# Designing a minibinder against phosphinothricin acetyltransferase

This site on phosphinothricin acetyltransferase mixes glutamate-rich helices with exposed leucine and proline side chains and stretches of loop. A binder has to cover the greasy parts while leaving nearby charges and backbone groups with water or a hydrogen-bonding partner.

The target sequence: MSTIRFEPIEEQYLPEVLSIYNHYVEHTTVSFHTELLSLAQMRAQIINVPAHYKSYVIIEEQDAQDNSVVSNAESTPVIAGYILITPHKNKQAYDVTAEVTIYLKPGQTGKGLGGKSLTFLEQAGVASGFHVLIATVCTENANSIALFERYGYEKCAHFREVGYKFGRRLDIASYQKIIG

The starting design, a 69-residue minibinder that meets the target mainly through two helices: SRSFRTLWDNLMEFIEMYNRIRRRARRRGGTSPRDAIALRSAFNAIRYTLYLILRYLAREYFGIDDLDQ

Structure prediction before any mutation:
Amino acid sequence: MSTIRFEPIEEQYLPEVLSIYNHYVEHTTVSFHTELLSLAQMRAQIINVPAHYKSYVIIEEQDAQDNSVVSNAESTPVIAGYILITPHKNKQAYDVTAEVTIYLKPGQTGKGLGGKSLTFLEQAGVASGFHVLIATVCTENANSIALFERYGYEKCAHFREVGYKFGRRLDIASYQKIIG
Amino acid sequence: SRSFRTLWDNLMEFIEMYNRIRRRARRRGGTSPRDAIALRSAFNAIRYTLYLILRYLAREYFGIDDLDQ
């Protein structure tokens, strides 16, 4: 049995955050970056931002069981992913709207972390004063689409062929929820 | 390429961070829980970055497209 918690992303966690993101850049259409990010670029996107735009690591802790032998490496909490609340658009009228993003470390999918993360993000969004949350995903990302739809997000846009990666044209879809 | 340079620069920064955290832990007389998470974070990043470097070299100089299969 494991428990999870969310902690603000600090500088010392950026290597793992960057590696998670760069996995998606290199191997998937989850990210529309086609070049790997540097540590400096990730720092600028995560650390050097206004306070109402939030970022968190997902920390997973394995429950210590009675007299089982557990190595220190296996008992150490691990980063299972990271999550974001970021600006929707750079105009003041949009300040009531934020975008949400969930990046799970490869191998951490299918364990309910997406749902727990989205629930946390909505609570954080309300606490930060946002009225609308938007998720924008590549249409190939059926798992993310299913997650957002399950949690009450509604499709509000479909942009055809606006991306290009891996030699093919890509669509995005946006999903929204009014939370506050 | 720009991707290879980014990988190399990231690798060097991760190694520096790992060594810095390790030295800090030694000066404190032990590894705190936060240091343990941070060391694991840096180590995982080093491993993944080395994998990407190997994959880049295999692809660019040997025509091998699938090293992790």

Every structure and effect described here comes from computational prediction, not measurement. Each step is compared with the parent sequence, meaning the best design up to that point.

1. Together, N10D and F14M in the binder's first helix seem to enhance predicted affinity. Asn10 hydrogen-bonds to the backbone of target Leu37 and Leu39, while Asp10 keeps the Leu39 bond and rests against Ser38 and Leu39. Binder Phe14 covers target Pro15, Leu18 and Leu39, whereas the more flexible Met14 retains only Pro15. Target Leu39 begins a helix, where a negative charge is often welcome, but neither mutation can be credited separately. Both enter the parent sequence.

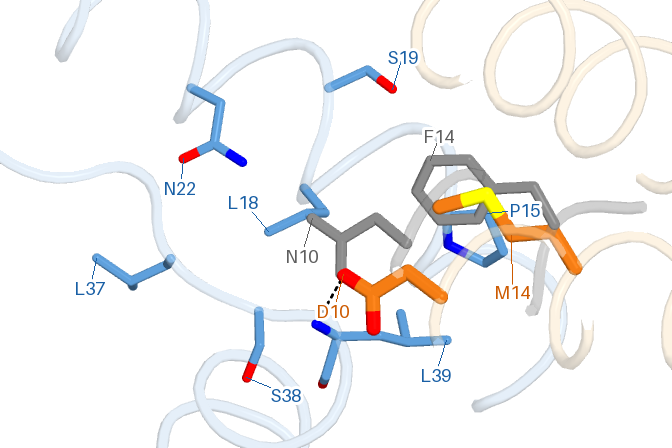
N10D and F14M, with old side chains in gray, new ones in orange and target residues, including Pro15, Leu18, Ser38 and Leu39, in blue. Each close-up shows one of several predicted models, with close polar atoms joined by dashes; the text counts only contacts that most of the models share.

2. The R2L variant of the binder gains predicted affinity. Arg2, in the N-terminal loop, pairs with target Glu35 in the starting design but has no lasting partner in the current parent. Leu2 lies against target Leu36, Leu37 and Ser38, although binder Thr6 loses touch with Ser38. A hydrophobic side chain probably suits this leucine-bearing loop better than a charge does. The mutation is carried forward.

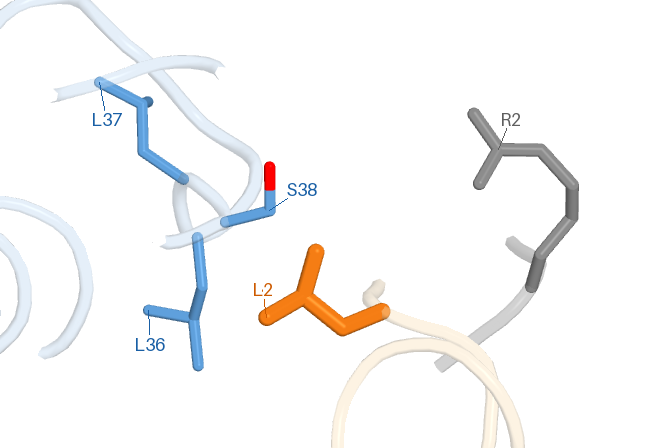
R2L beside target Leu36, Leu37 and Ser38, with the old binder laid onto the new pose.

3. Applied to this binder, T31P is predicted to be neutral for binding the target. The position lies in the loop between the two helices, and neither threonine nor proline makes a persistent contact with the target. The parent keeps Thr31.

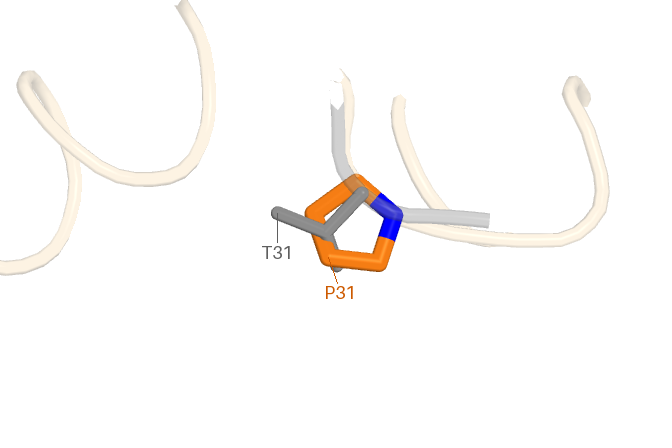
T31P, with no target residue close enough to be drawn.

4. A45M, in the second helix, seems to diminish predicted affinity sharply. Ala45 sits against target Pro15. Methionine also reaches target Leu18 and Ser19, but binder Tyr48 loses its contact with Ser19. The longer side chain may crowd a place where the proteins approach closely, so touching more of the target need not help. The mutation is dropped.

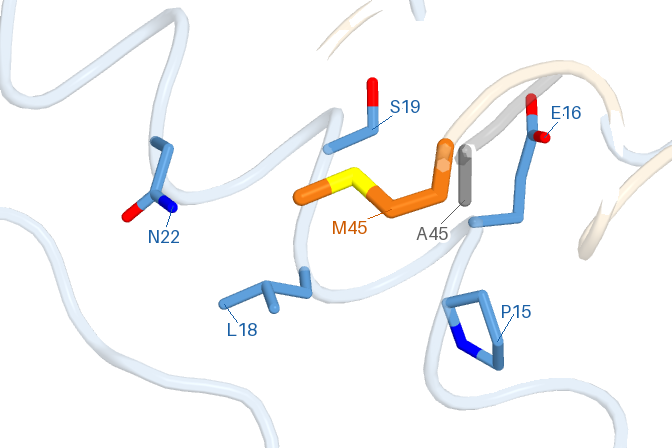
A45M with target Pro15, Glu16, Leu18, Ser19 and Asn22.

5. The A45G variant gains affinity in the prediction. Glycine only grazes target Pro15, where alanine rests against it, but contacts appear elsewhere. Binder Met14 reaches target Leu39, and binder Ser41 hydrogen-bonds to the backbone of target Gln12 and Tyr13. Removing the methyl group plausibly lets the helix settle closer, outweighing glycine's usual cost to helix stability. Gly45 joins the parent sequence.

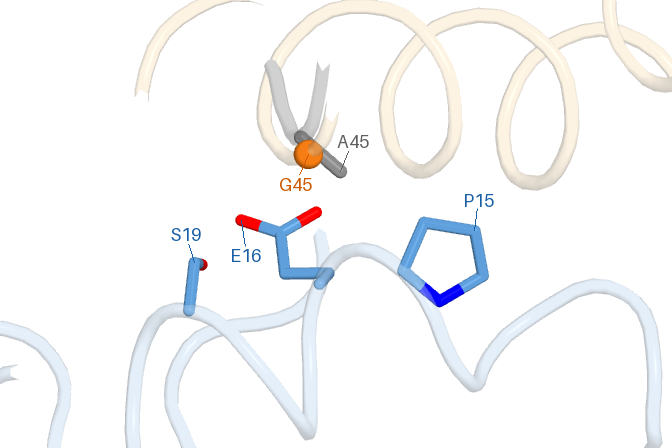
A45G with target Pro15, Glu16 and Ser19.

6. G45E is predicted to be strongly detrimental to binding. Where glycine hardly meets the target, glutamate presses on Pro15 and Ser19. Binder Met14 loses target Pro15, binder Arg40 loses target Val78, and binder Ser41 gives up its bond to the target's Gln12 backbone. As with methionine, bulk is the likely problem, perhaps compounded by a negative charge near target Glu16. Gly45 stays.

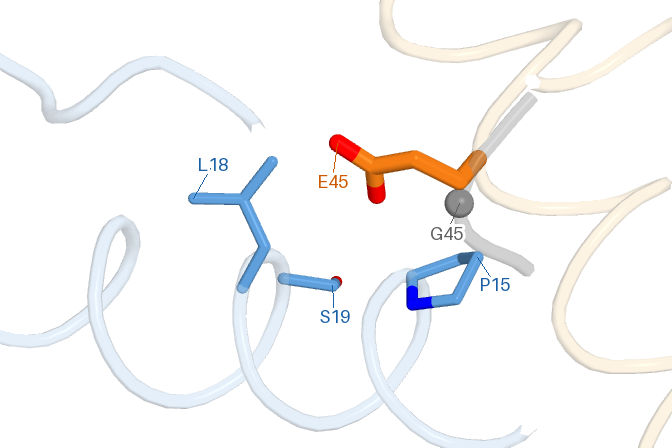
G45E with target Pro15, Leu18 and Ser19.

7. D10L, in the first helix, seems to weaken modelled affinity greatly. Leucine touches target Leu18 and Leu39, but its side chain cannot replace aspartate's hydrogen bond to the Leu39 backbone. Binder Leu2 also slips off target Leu37 and Ser38, suggesting that the polar contact helps position the binder's N-terminal end. The parent retains Asp10.

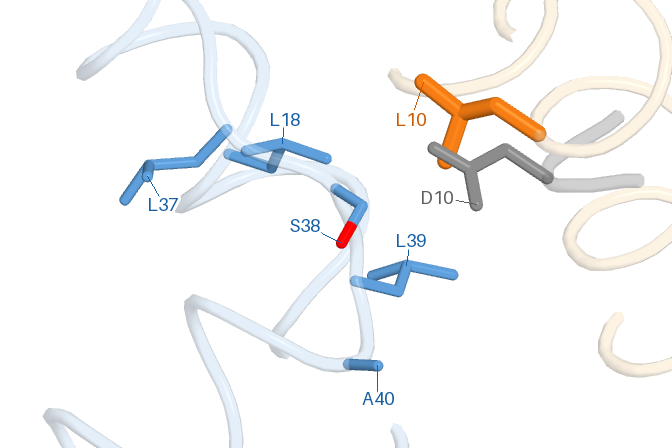
D10L with target Leu18, Leu37, Ser38, Leu39 and Ala40.

8. The D10W variant suffers a large loss of predicted affinity. Tryptophan spreads over target Leu36, Leu37 and Ser38 and forfeits aspartate's bond to Leu39. Binder Leu2 again loses target Leu37 and Ser38, possibly because the large ring intrudes on the same loop. The mutation is discarded.

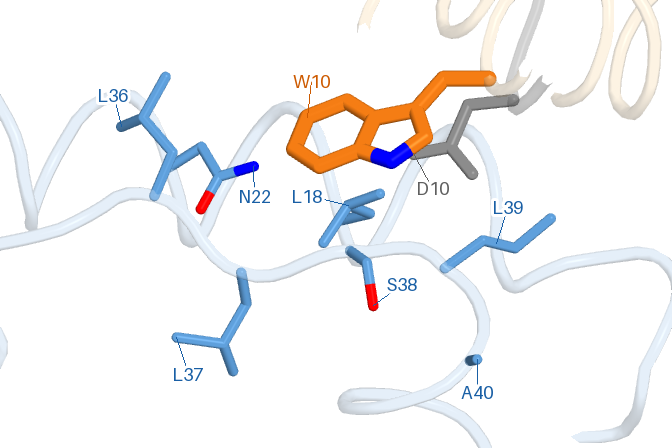
D10W with target residues including Leu36, Leu37, Ser38 and Leu39.

9. In this binder, R24K is expected to be neutral for binding. Arg24, in the first helix, only brushes target Gln12, and lysine keeps the positive charge without finding a regular partner. There appears to be little at stake, and Arg24 remains.

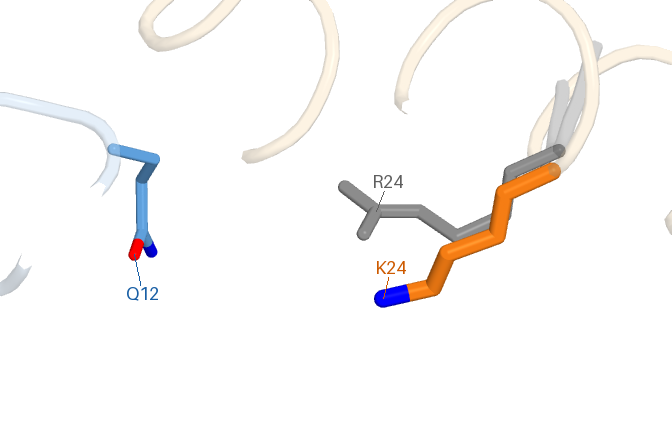
R24K near target Gln12.

10. D10F seems to cut predicted affinity steeply. Phenylalanine touches target Ser38 and Leu39 just as aspartate does, but lacks the backbone hydrogen bond. Binder Leu2 loses target Leu37 and Ser38, and binder Met14 loses target Leu39. Leucine, tryptophan and phenylalanine all point to a need for a compact polar residue here, though they do not separate size from polarity. Asp10 is kept.

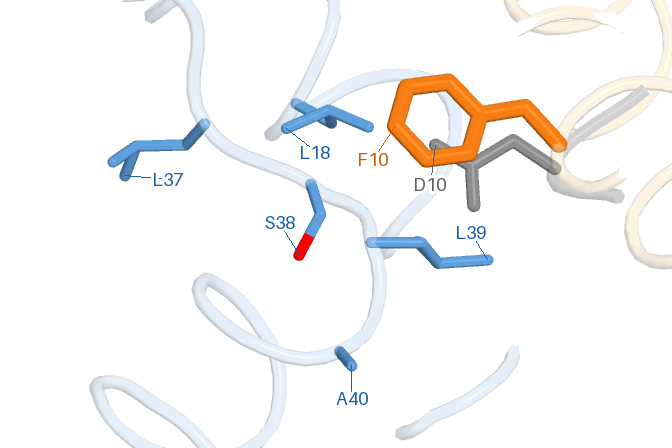
D10F with target Leu18, Leu37, Ser38, Leu39 and Ala40.

11. The R24L variant keeps its predicted affinity. Leucine gives up both the charge and arginine's glancing contact with target Gln12. Taken with the lysine result, this suggests that position 24 lies outside the working interface. The parent is unchanged.

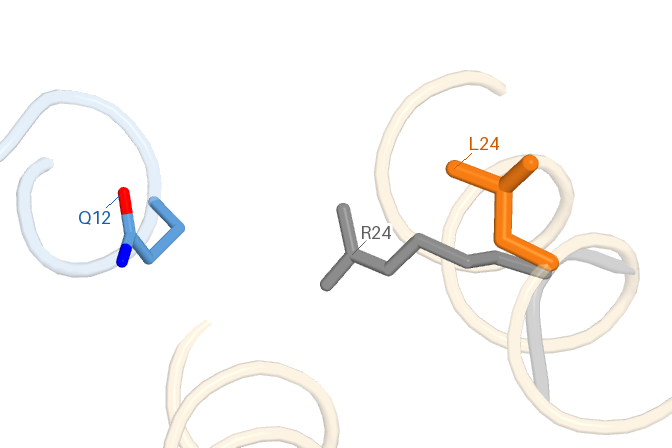
R24L near target Gln12.

12. Applied to the second helix, Y48H is predicted to be neutral for binding. Tyr48 lies along target Ser19, Asn22 and His23, hydrogen-bonding to the His23 backbone and to Glu26. The smaller histidine concentrates on target Ser19, bonding to both its side chain and its backbone. One set of polar contacts may compensate for the other. Tyr48 stays in place.

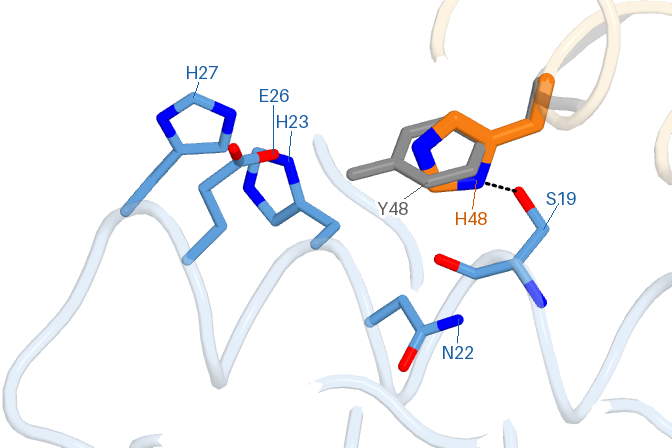
Y48H with target Ser19, Asn22, His23, Glu26 and His27.

13. R34E seems to leave computed affinity intact. Arg34, early in the second helix, forms a salt bridge with target Glu10. Glutamate puts a like charge beside that residue but gains a hydrogen bond to target Gln12. The new bond may offset the repulsion, or the salt bridge may contribute little to begin with. The parent keeps Arg34.

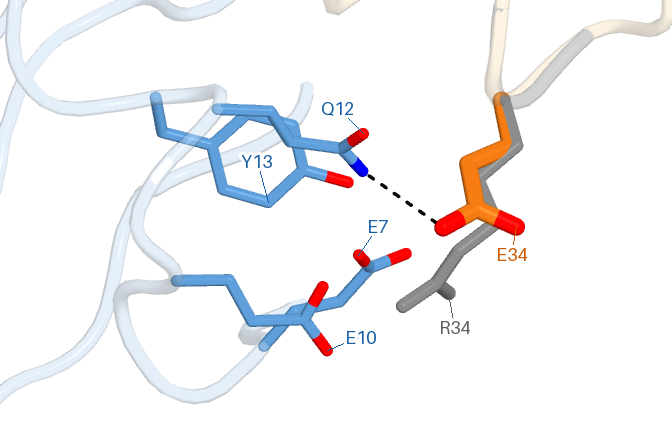
R34E with target Glu7, Glu10, Gln12 and Tyr13.

14. The A38L variant holds its affinity in the prediction. Ala38, in the second helix, touches target Gln12, and leucine extends that contact to Tyr13. There is apparently room for a larger side chain, but the contacts do not explain why it brings no benefit. Ala38 is retained.

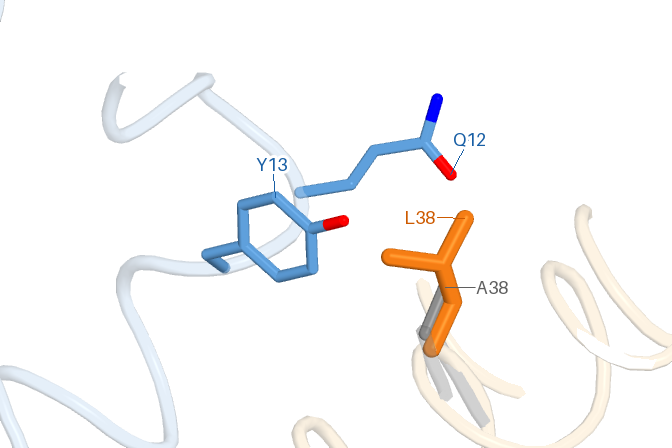
A38L with target Gln12 and Tyr13.

15. S41A is predicted to make little difference to binding. Ser41, in the second helix, hydrogen-bonds to the backbone of target Gln12, Tyr13 and Glu16. Alanine has no hydroxyl and shows only a backbone-to-backbone bond with Glu16. A close fit may matter more here than the serine's particular bonds. The parent keeps Ser41.

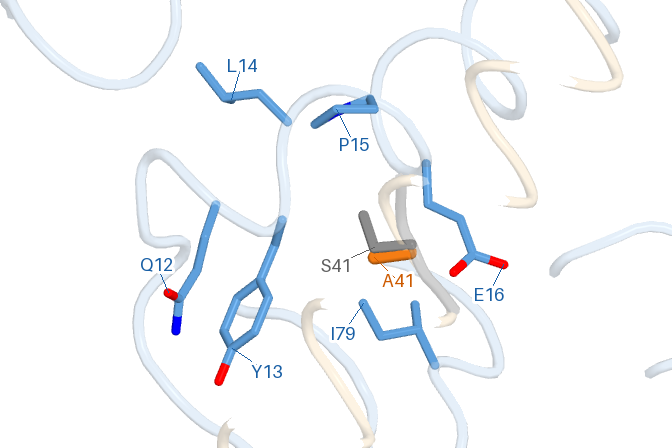
S41A with target residues including Gln12, Tyr13, Pro15 and Glu16.

The best design is the parent sequence established in step 5. It carries R2L, N10D, F14M and A45G, and is predicted to bind far better than the starting design, with a confidently modelled interface.

The final sequence: SLSFRTLWDDLMEMIEMYNRIRRRARRRGGTSPRDAIALRSAFNGIRYTLYLILRYLAREYFGIDDLDQ

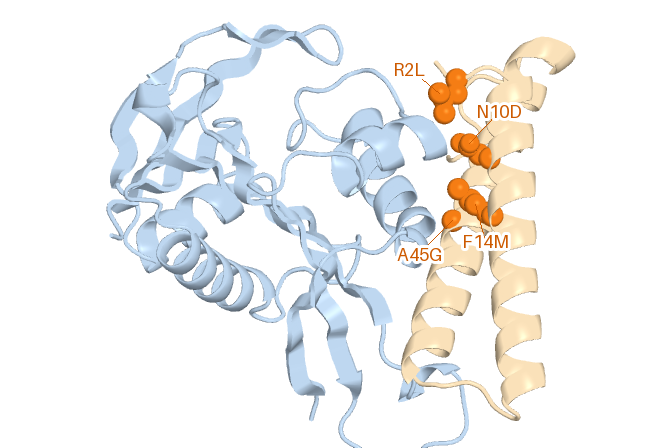
The final complex, with the target in pale blue, the binder in pale orange and side chains that differ from the start as orange spheres.

The predictions favor a binder that holds the target's Leu36 to Leu39 segment with both a hydrophobic residue, leucine at binder position 2, and a compact hydrogen-bond acceptor, aspartate at position 10. They also favor minimal bulk opposite target Pro15, with glycine ahead of alanine at binder position 45. Around these positions, binder Met14 and Met17 cover target Pro15, binder Ile37 sits among target Tyr13, Ile59, Pro77 and Ile79, and binder Asn44 and Arg55 pair with target Glu16 and Glu26, respectively. None of those surrounding residues is tested on its own.

Binder positions 24, 31, 34, 38, 41 and 48 tolerate the substitutions tried, without a predicted gain. The changes to avoid are large hydrophobic residues at position 10 and long side chains at position 45, which touch the target in the models but cost other binder residues their contacts.